# Minibinder design against an Oxalobacteraceae thioesterase

The target is a thioesterase superfamily protein from Oxalobacteraceae, possibly a single domain of it: MKFTLPIQIRFAHCDPAGIVFYPRYFEFFNTVIEDWCEHGLGSSFREMHMQLGYGLPTAHVECSFLKPSELGEILQAQLSLTKVGNTSLHVEIALLGPDAVQRVLAKMVLVLMDMKTRKAISLPVSLRQKMMPYLKEVLGTEL

The starting design is a 64-residue minibinder: MKMDIRLEKLSEDEFKLTIDFYYDFDGDDYYQSAKFYFSKDMLSEEFIKDLVKAFKEFFKSFFQ

Modelled complex:
Amino acid sequence: MKFTLPIQIRFAHCDPAGIVFYPRYFEFFNTVIEDWCEHGLGSSFREMHMQLGYGLPTAHVECSFLKPSELGEILQAQLSLTKVGNTSLHVEIALLGPDAVQRVLAKMVLVLMDMKTRKAISLPVSLRQKMMPYLKEVLGTEL
Amino acid sequence: MKMDIRLEKLSEDEFKLTIDFYYDFDGDDYYQSAKFYFSKDMLSEEFIKDLVKAFKEFFKSFFQ
């Protein structure tokens, strides 16, 4: 299954020509991941950072800028997982236009980390189980 | 901190910008990377500078 989030392109996101600045896409990716954690996994960033001292920093990002997006458009963000590792998540975020054409595709590797020690942490079993519905099928297996 | 930036032409209309960060924290070496794919008509000095700047800010939040 995919986690979905509408993103409205506002004046503050754009250059003078009305086209989205590339730095704003990083903001969009972070928003999608945070909302997914809270509403998809039941584990908000407030809980992770403020109560547990954990973070979910990005180790790697690949981003394809396929088509520009303009002021006033609403993009459909779609998040899925391509791999759930011991301490890491491989996340794919597609930003789709109204015509369902991909505007931007991001592939990210996130690592669960104790922010005080800067050490990677094994994903808790309960969190891993909540991630499984978002994992893309490779062979169509049920778990 | 070391930053390695490479721009590659993949085809007549496709380019790839690779940014690698190497840094030390508390005696341990760390590595982060980004790859950006875009078309020829997006290529400009301003576009590259903006991507590098955004990437640097993105990784600063990783360690703050």

The site comprises a target strand from Ala59 to Phe65, a neighbouring helical surface bearing Tyr22, Pro23 and Phe26, and loops that include Pro57, Thr58 and Met113 to Lys119. The binder pairs its third strand with the target strand and lays its helix alongside.

All structures and binding outcomes here come from computation, not experiment. Each variant is compared with the template, the best design up to that point, and all mutations are in the binder.

## The helix end and the paired strand

Model output for asparagine in place of Phe62: essentially unaltered binding. Near the end of the binder helix, the phenylalanine rests against the target's Pro57 and Met113, while asparagine touches only Pro57. The aromatic ring seems dispensable, but the template stays as it is.

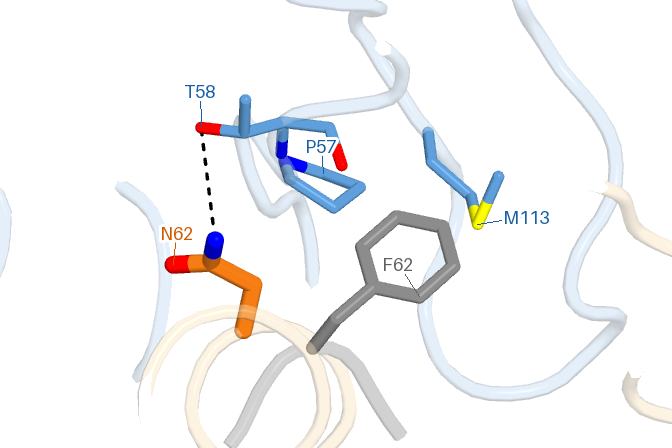
Asparagine in place of Phe62 near the target's Pro57, Thr58 and Met113, with the old side chain gray, the new one orange and target residues blue. Dashes in these pictures mark polar contacts in a single prediction; a bond that most other predictions lack is treated as absent in the text.

Once threonine is put in place of Ser33, the predicted interaction is undermined. Both residues make backbone hydrogen bonds to the target's Ala59 and Val61, but serine also hydrogen-bonds to His60, which threonine merely leans on. Binder Phe47 also loses the target's Phe65. The extra methyl group may suit this spot in the paired strand poorly.

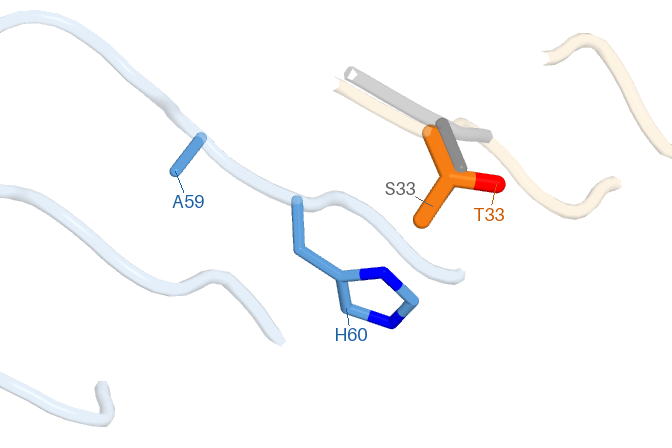
Threonine in place of Ser33, with the target's Ala59 and His60.

Note: glutamate in place of Phe63 is expected to weaken the complex. This helix-end position keeps its backbone hydrogen bond to the target's Arg118 but no longer packs against it, and no salt bridge forms. Binder Ser33 and Phe47 also lose their links to the target's His60 and Phe65, respectively. Arg118 appears to be better served here by a flat ring than by an opposite charge.

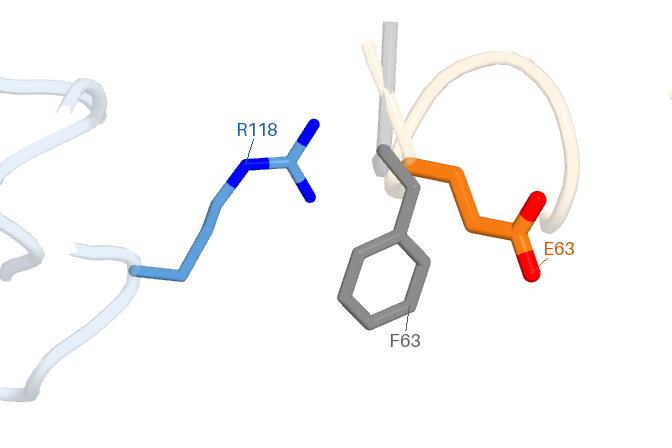
Glutamate in place of Phe63, with the target's Arg118.

Model output for histidine in place of Gln32: impaired binding. In the template, this strand glutamine hydrogen-bonds to the backbone of the target's Thr58 and lies against Ala59. The variant cannot be placed reliably, so its contacts are unknown, though a rigid ring may be unable to copy the reach of the flexible amide.

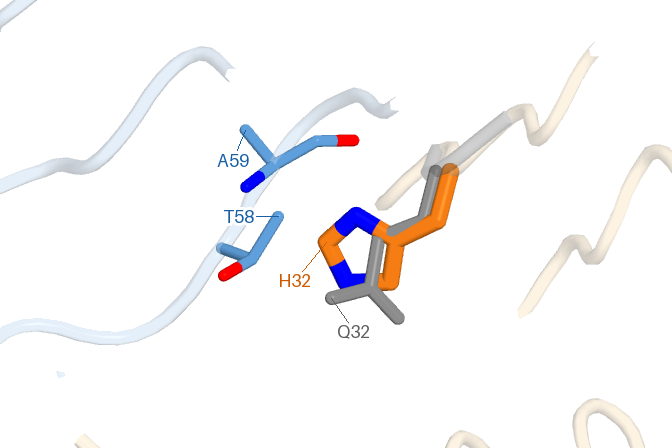
Histidine in place of Gln32, overlaid on the template's pose, with the target's Thr58 and Ala59.

With aspartate in place of Phe55, the modelled interaction is undermined, and no dependable pose emerges. This helix phenylalanine has no steady target contact in the template, so lost contacts do not explain the result. A charge here might disturb the hydrophobic packing that supports the helix.

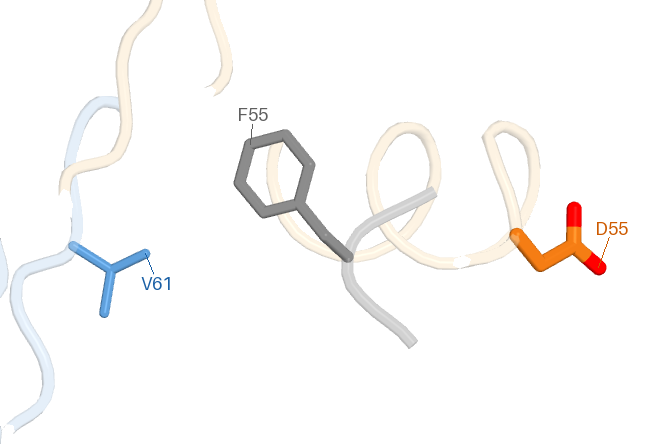
Aspartate in place of Phe55, overlaid on the template's pose, with the target's Val61.

Glutamine in place of Phe62 is expected to strengthen the complex. It keeps the contact with the target's Pro57, gives up Met113, and hydrogen-bonds to both the backbone and side chain of Thr58. Binder Phe63 now settles against Pro57 and Met113. Glutamine is one methylene longer than asparagine, which plausibly lets its amide reach Thr58. This variant becomes the template.

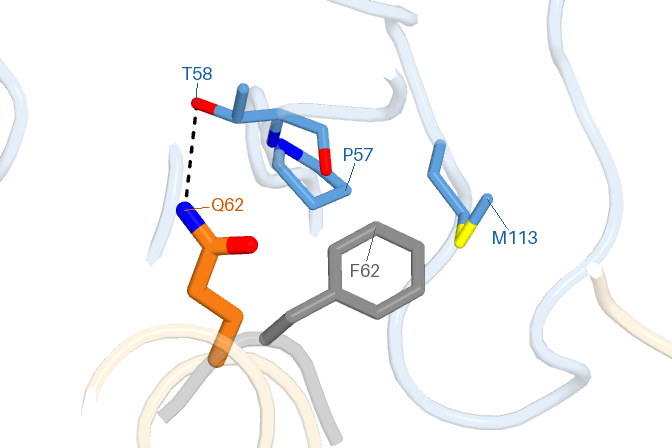
Glutamine in place of Phe62, with the target's Pro57, Thr58 and Met113.

## The aromatic patch and the flanking loop

Model output for leucine in place of Phe36 together with lysine in place of Leu51: severely impaired binding. From the paired strand, Phe36 packs against the target's Phe26, Cys63 and Phe65, whereas leucine meets Tyr22 and Phe65. On the helix, Leu51 contacts the target's Phe65, whereas lysine only grazes Tyr22.

Binder Met42, Phe47 and Ser33 lose contacts too, and a new salt bridge from binder Lys35 to the target's Glu62 does not compensate. Poorer filling of the hydrophobic patch and a charge beside it are both plausible causes, but the two mutations cannot be separated.

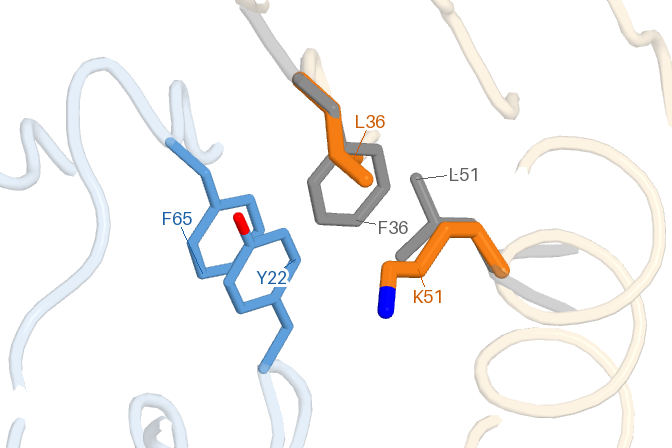
Leucine in place of Phe36 and lysine in place of Leu51, with the template overlaid on the new pose and the target's Tyr22 and Phe65.

Once asparagine is put in place of Asp28, the predicted interaction stays much as in the template. The aspartate, on the binder's third strand, forms a salt bridge with the target's Lys119, while neutral asparagine has no lasting contact. The bridge seems to add little, as is common for charge pairs exposed to water. Asp28 is retained.

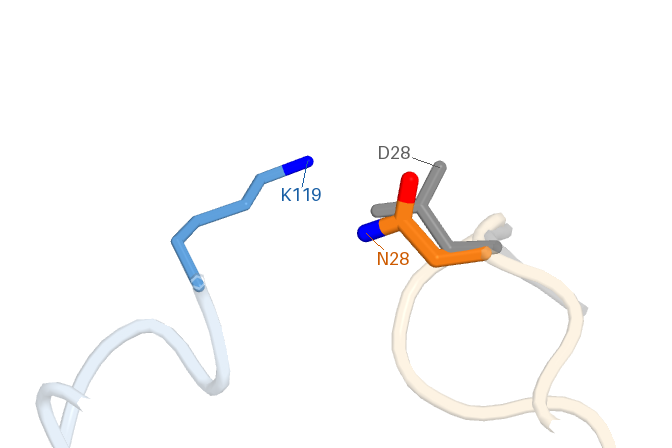
Asparagine in place of Asp28, with the target's Lys119.

Note: valine in place of Phe47 plus methionine in place of Leu51 is expected to weaken the complex. Phe47, on the helix, spans the target's Tyr22 and Phe65, but valine reaches only Tyr22. Methionine adds the target's Tyr22, Pro23 and Phe26 to leucine's contact with Phe65, and binder Phe38 also meets Phe65. The wider contacts may not make up for the missing ring, although neither mutation is isolated here.

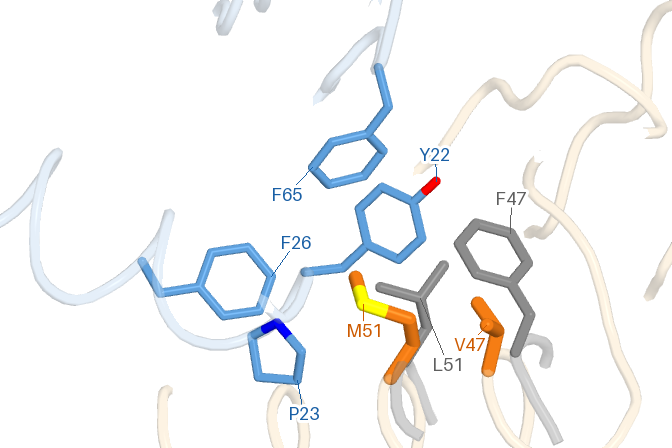
Methionine in place of Leu51 and valine in place of Phe47, with the target's Tyr22, Pro23, Phe26 and Phe65.

Model output for leucine in place of Phe25: about the same binding. From the binder's second strand, phenylalanine lies against the target's Thr117 and Arg118, and leucine keeps only Arg118. The Thr117 contact appears to matter little, and the template is unchanged.

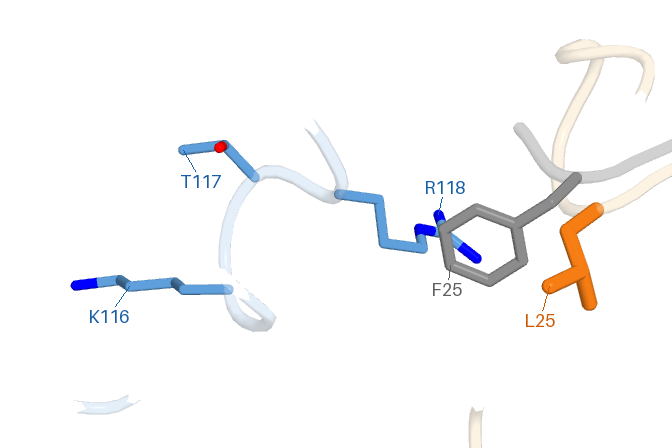
Leucine in place of Phe25, with the target's Lys116, Thr117 and Arg118.

With tyrosine in place of Phe25 and valine in place of Met42, the computed interaction is roughly preserved. Tyrosine likewise keeps the target's Arg118 and drops Thr117. In a binder loop, Met42 touches the target's Tyr22 and Phe65, and valine only Tyr22. Binder Phe63 also leaves the target's Pro57. Both positions seem tolerant, but neither mutation is carried forward.

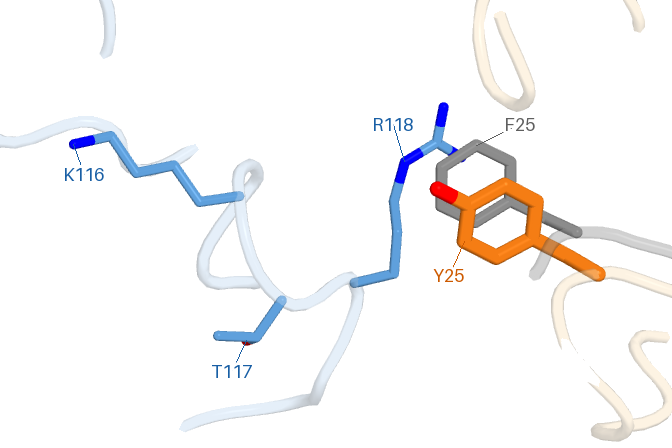
Tyrosine in place of Phe25, with the target's Lys116, Thr117 and Arg118.

Tyrosine in place of Leu51 is expected to weaken the complex greatly. Leucine sits against the target's Phe65, while the variant has no trustworthy pose. A large, rigid ring with a polar tip may not fit between the binder helix and the target's aromatic residues.

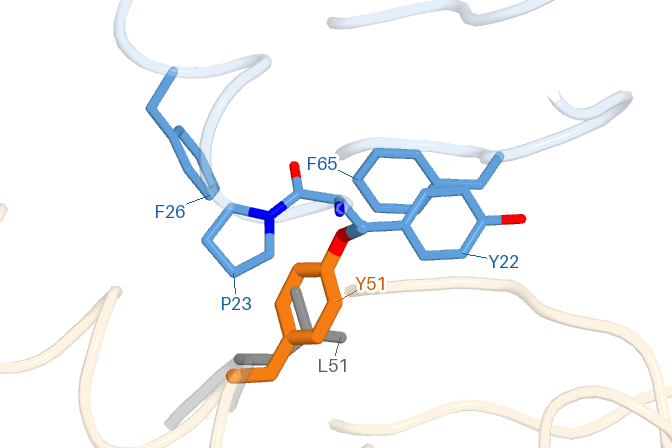
Tyrosine in place of Leu51, with the target's Tyr22, Pro23, Phe26 and Phe65.

Model output for histidine in place of Phe36: severely impaired binding. The template's contacts with the target's Phe26, Cys63 and Phe65 give way to an uncertain placement of the binder. Histidine is aromatic but smaller and more polar, which suggests that this position needs hydrophobic bulk as well as a ring.

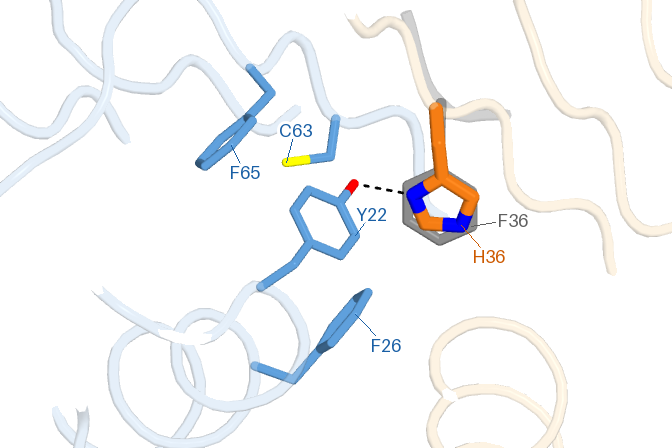
Histidine in place of Phe36, with the target's Tyr22, Phe26, Cys63 and Phe65.

## The helix face, the strand and their surroundings

Once glycine is put in place of Ala54, the predicted interaction is strengthened. Alanine presses on the target's Pro23 and Phe26, which glycine only brushes. Binder Phe55 now reaches the target's Phe26, while binder Phe63 loses Met113. Glycine usually destabilizes a helix, but removing the methyl group may let this one settle closer to the target. The variant becomes the template.

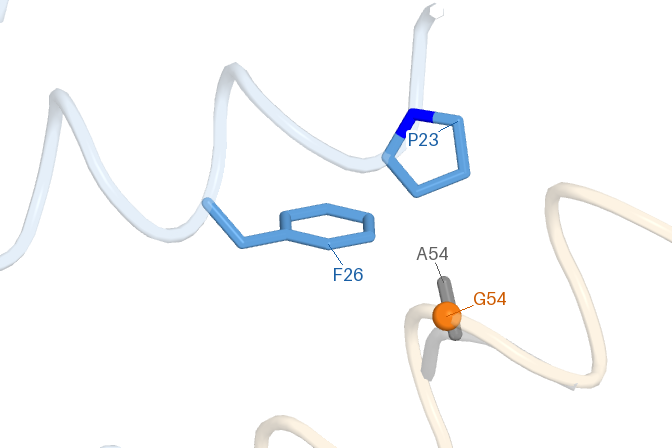
Glycine in place of Ala54, with the target's Pro23 and Phe26.

Note: glycine in place of Ala34 together with leucine in place of Met42 is expected to strengthen the complex. Strand position 34 makes only glancing contact with the target's Val61, before and after. Leucine keeps methionine's contact with the target's Tyr22 but not Phe65, and binder Leu51 gains the target's Phe26. Subtle repacking is possible, but the contacts do not clearly explain the gain, and neither mutation can take the credit alone. Both enter the template.

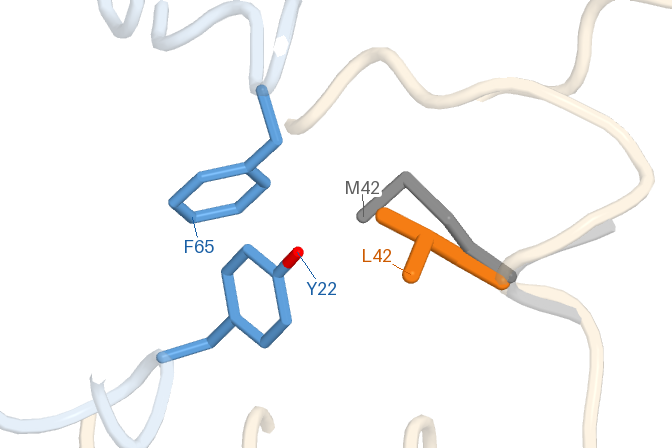
Leucine in place of Met42, with the target's Tyr22 and Phe65.

Model output for tyrosine in place of Phe55: essentially unaltered binding. Either ring lies against the target's Phe26 and Val61. Elsewhere, binder Phe25 gains the target's Thr117, and binder Ser33 loses its hydrogen bond to His60. Together with the aspartate result, this suggests that the position accepts a hydroxyl as long as the ring remains. The template keeps Phe55.

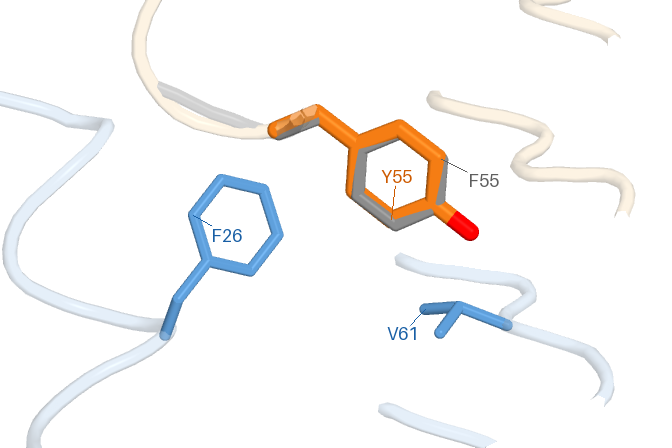
Tyrosine in place of Phe55, with the target's Phe26 and Val61.

With threonine in place of Phe47, the modelled interaction is badly undermined. Like valine earlier, threonine touches the target's Tyr22 but not Phe65. Binder Leu51 loses the target's Phe26, and binder Tyr31 replaces Lys35 against the target's His60. A small, polar side chain probably leaves the aromatic patch poorly covered.

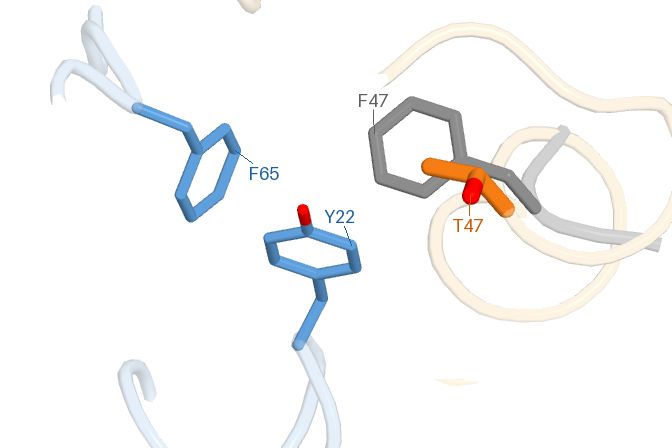
Threonine in place of Phe47, with the target's Tyr22 and Phe65.

Arginine in place of Phe36 is expected to weaken the complex greatly, and the variant cannot be positioned with confidence. It puts a charge where phenylalanine nestles among the target's Phe26, Cys63 and Phe65. Burying that charge would be costly, in keeping with the apparent need for a large nonpolar side chain.

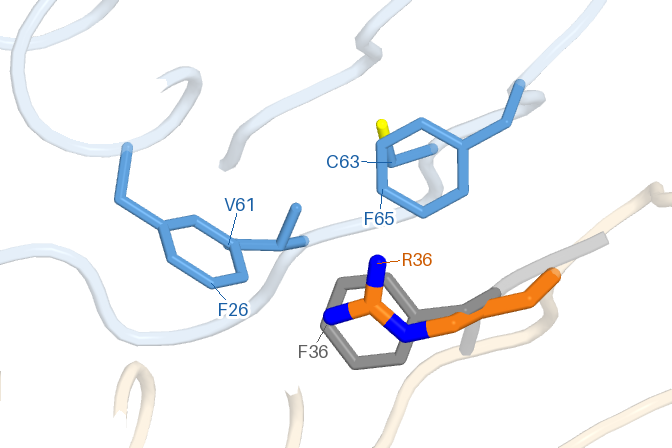
Arginine in place of Phe36, overlaid on the template's pose, with the target's Phe26, Val61, Cys63 and Phe65.

Model output for asparagine in place of Asp28, now in the updated template: about the same binding. The salt bridge to the target's Lys119 dwindles to a faint touch, again suggesting that this charge pair is optional. The template keeps Asp28.

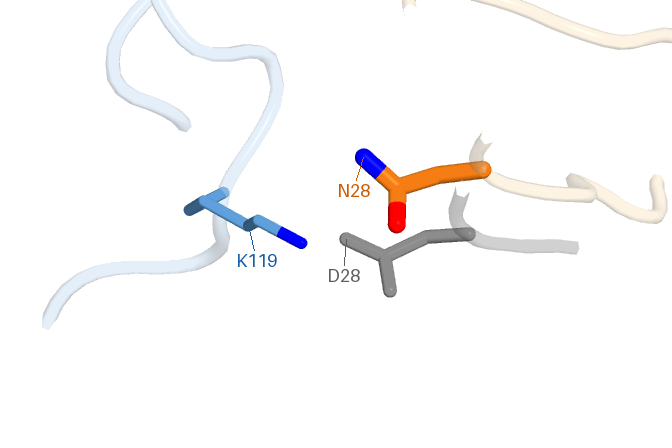
Asparagine in place of Asp28 in the updated template, with the target's Lys119.

## What the target wants from a binder

The best design overall carries Gly34, Leu42, Gly54 and Gln62. It is predicted to bind far better than the starting design, with a confidently modelled interface.

Final sequence: MKMDIRLEKLSEDEFKLTIDFYYDFDGDDYYQSGKFYFSKDLLSEEFIKDLVKGFKEFFKSQFQ

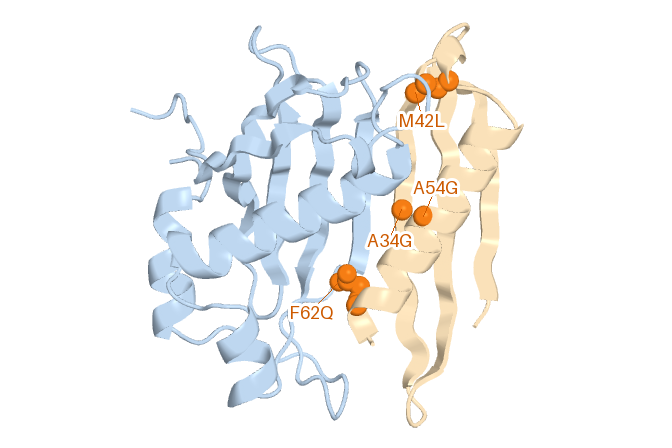
The final complex, with the target pale blue, the binder pale orange and side chains that differ from the start as orange spheres.

The predictions favor a binder strand that pairs, through the backbone of residues 33, 35 and 37, with the target's Ala59, Val61, Cys63 and Phe65. Along it, they prefer the binder's Gln32 to histidine and Ser33 to threonine.

They also favor hydrophobic cover for the target's Tyr22, Phe26 and Phe65: phenylalanine at binder positions 36 and 47, leucine at 51 and an aromatic ring at 55. Glycine is preferred to alanine at 54, while Gly34 and Leu42 are supported only as a pair. At the helix end, the preferred residues are Gln62, which hydrogen-bonds to the target's Thr58, and Phe63, which packs against the target's Pro57, Met115 and Arg118. Binder positions 25 and 28 appear more forgiving.

The changes to avoid, by these predictions, are polar or charged side chains at binder position 36, small ones at 47, tyrosine at 51, and acidic residues at 55 or 63.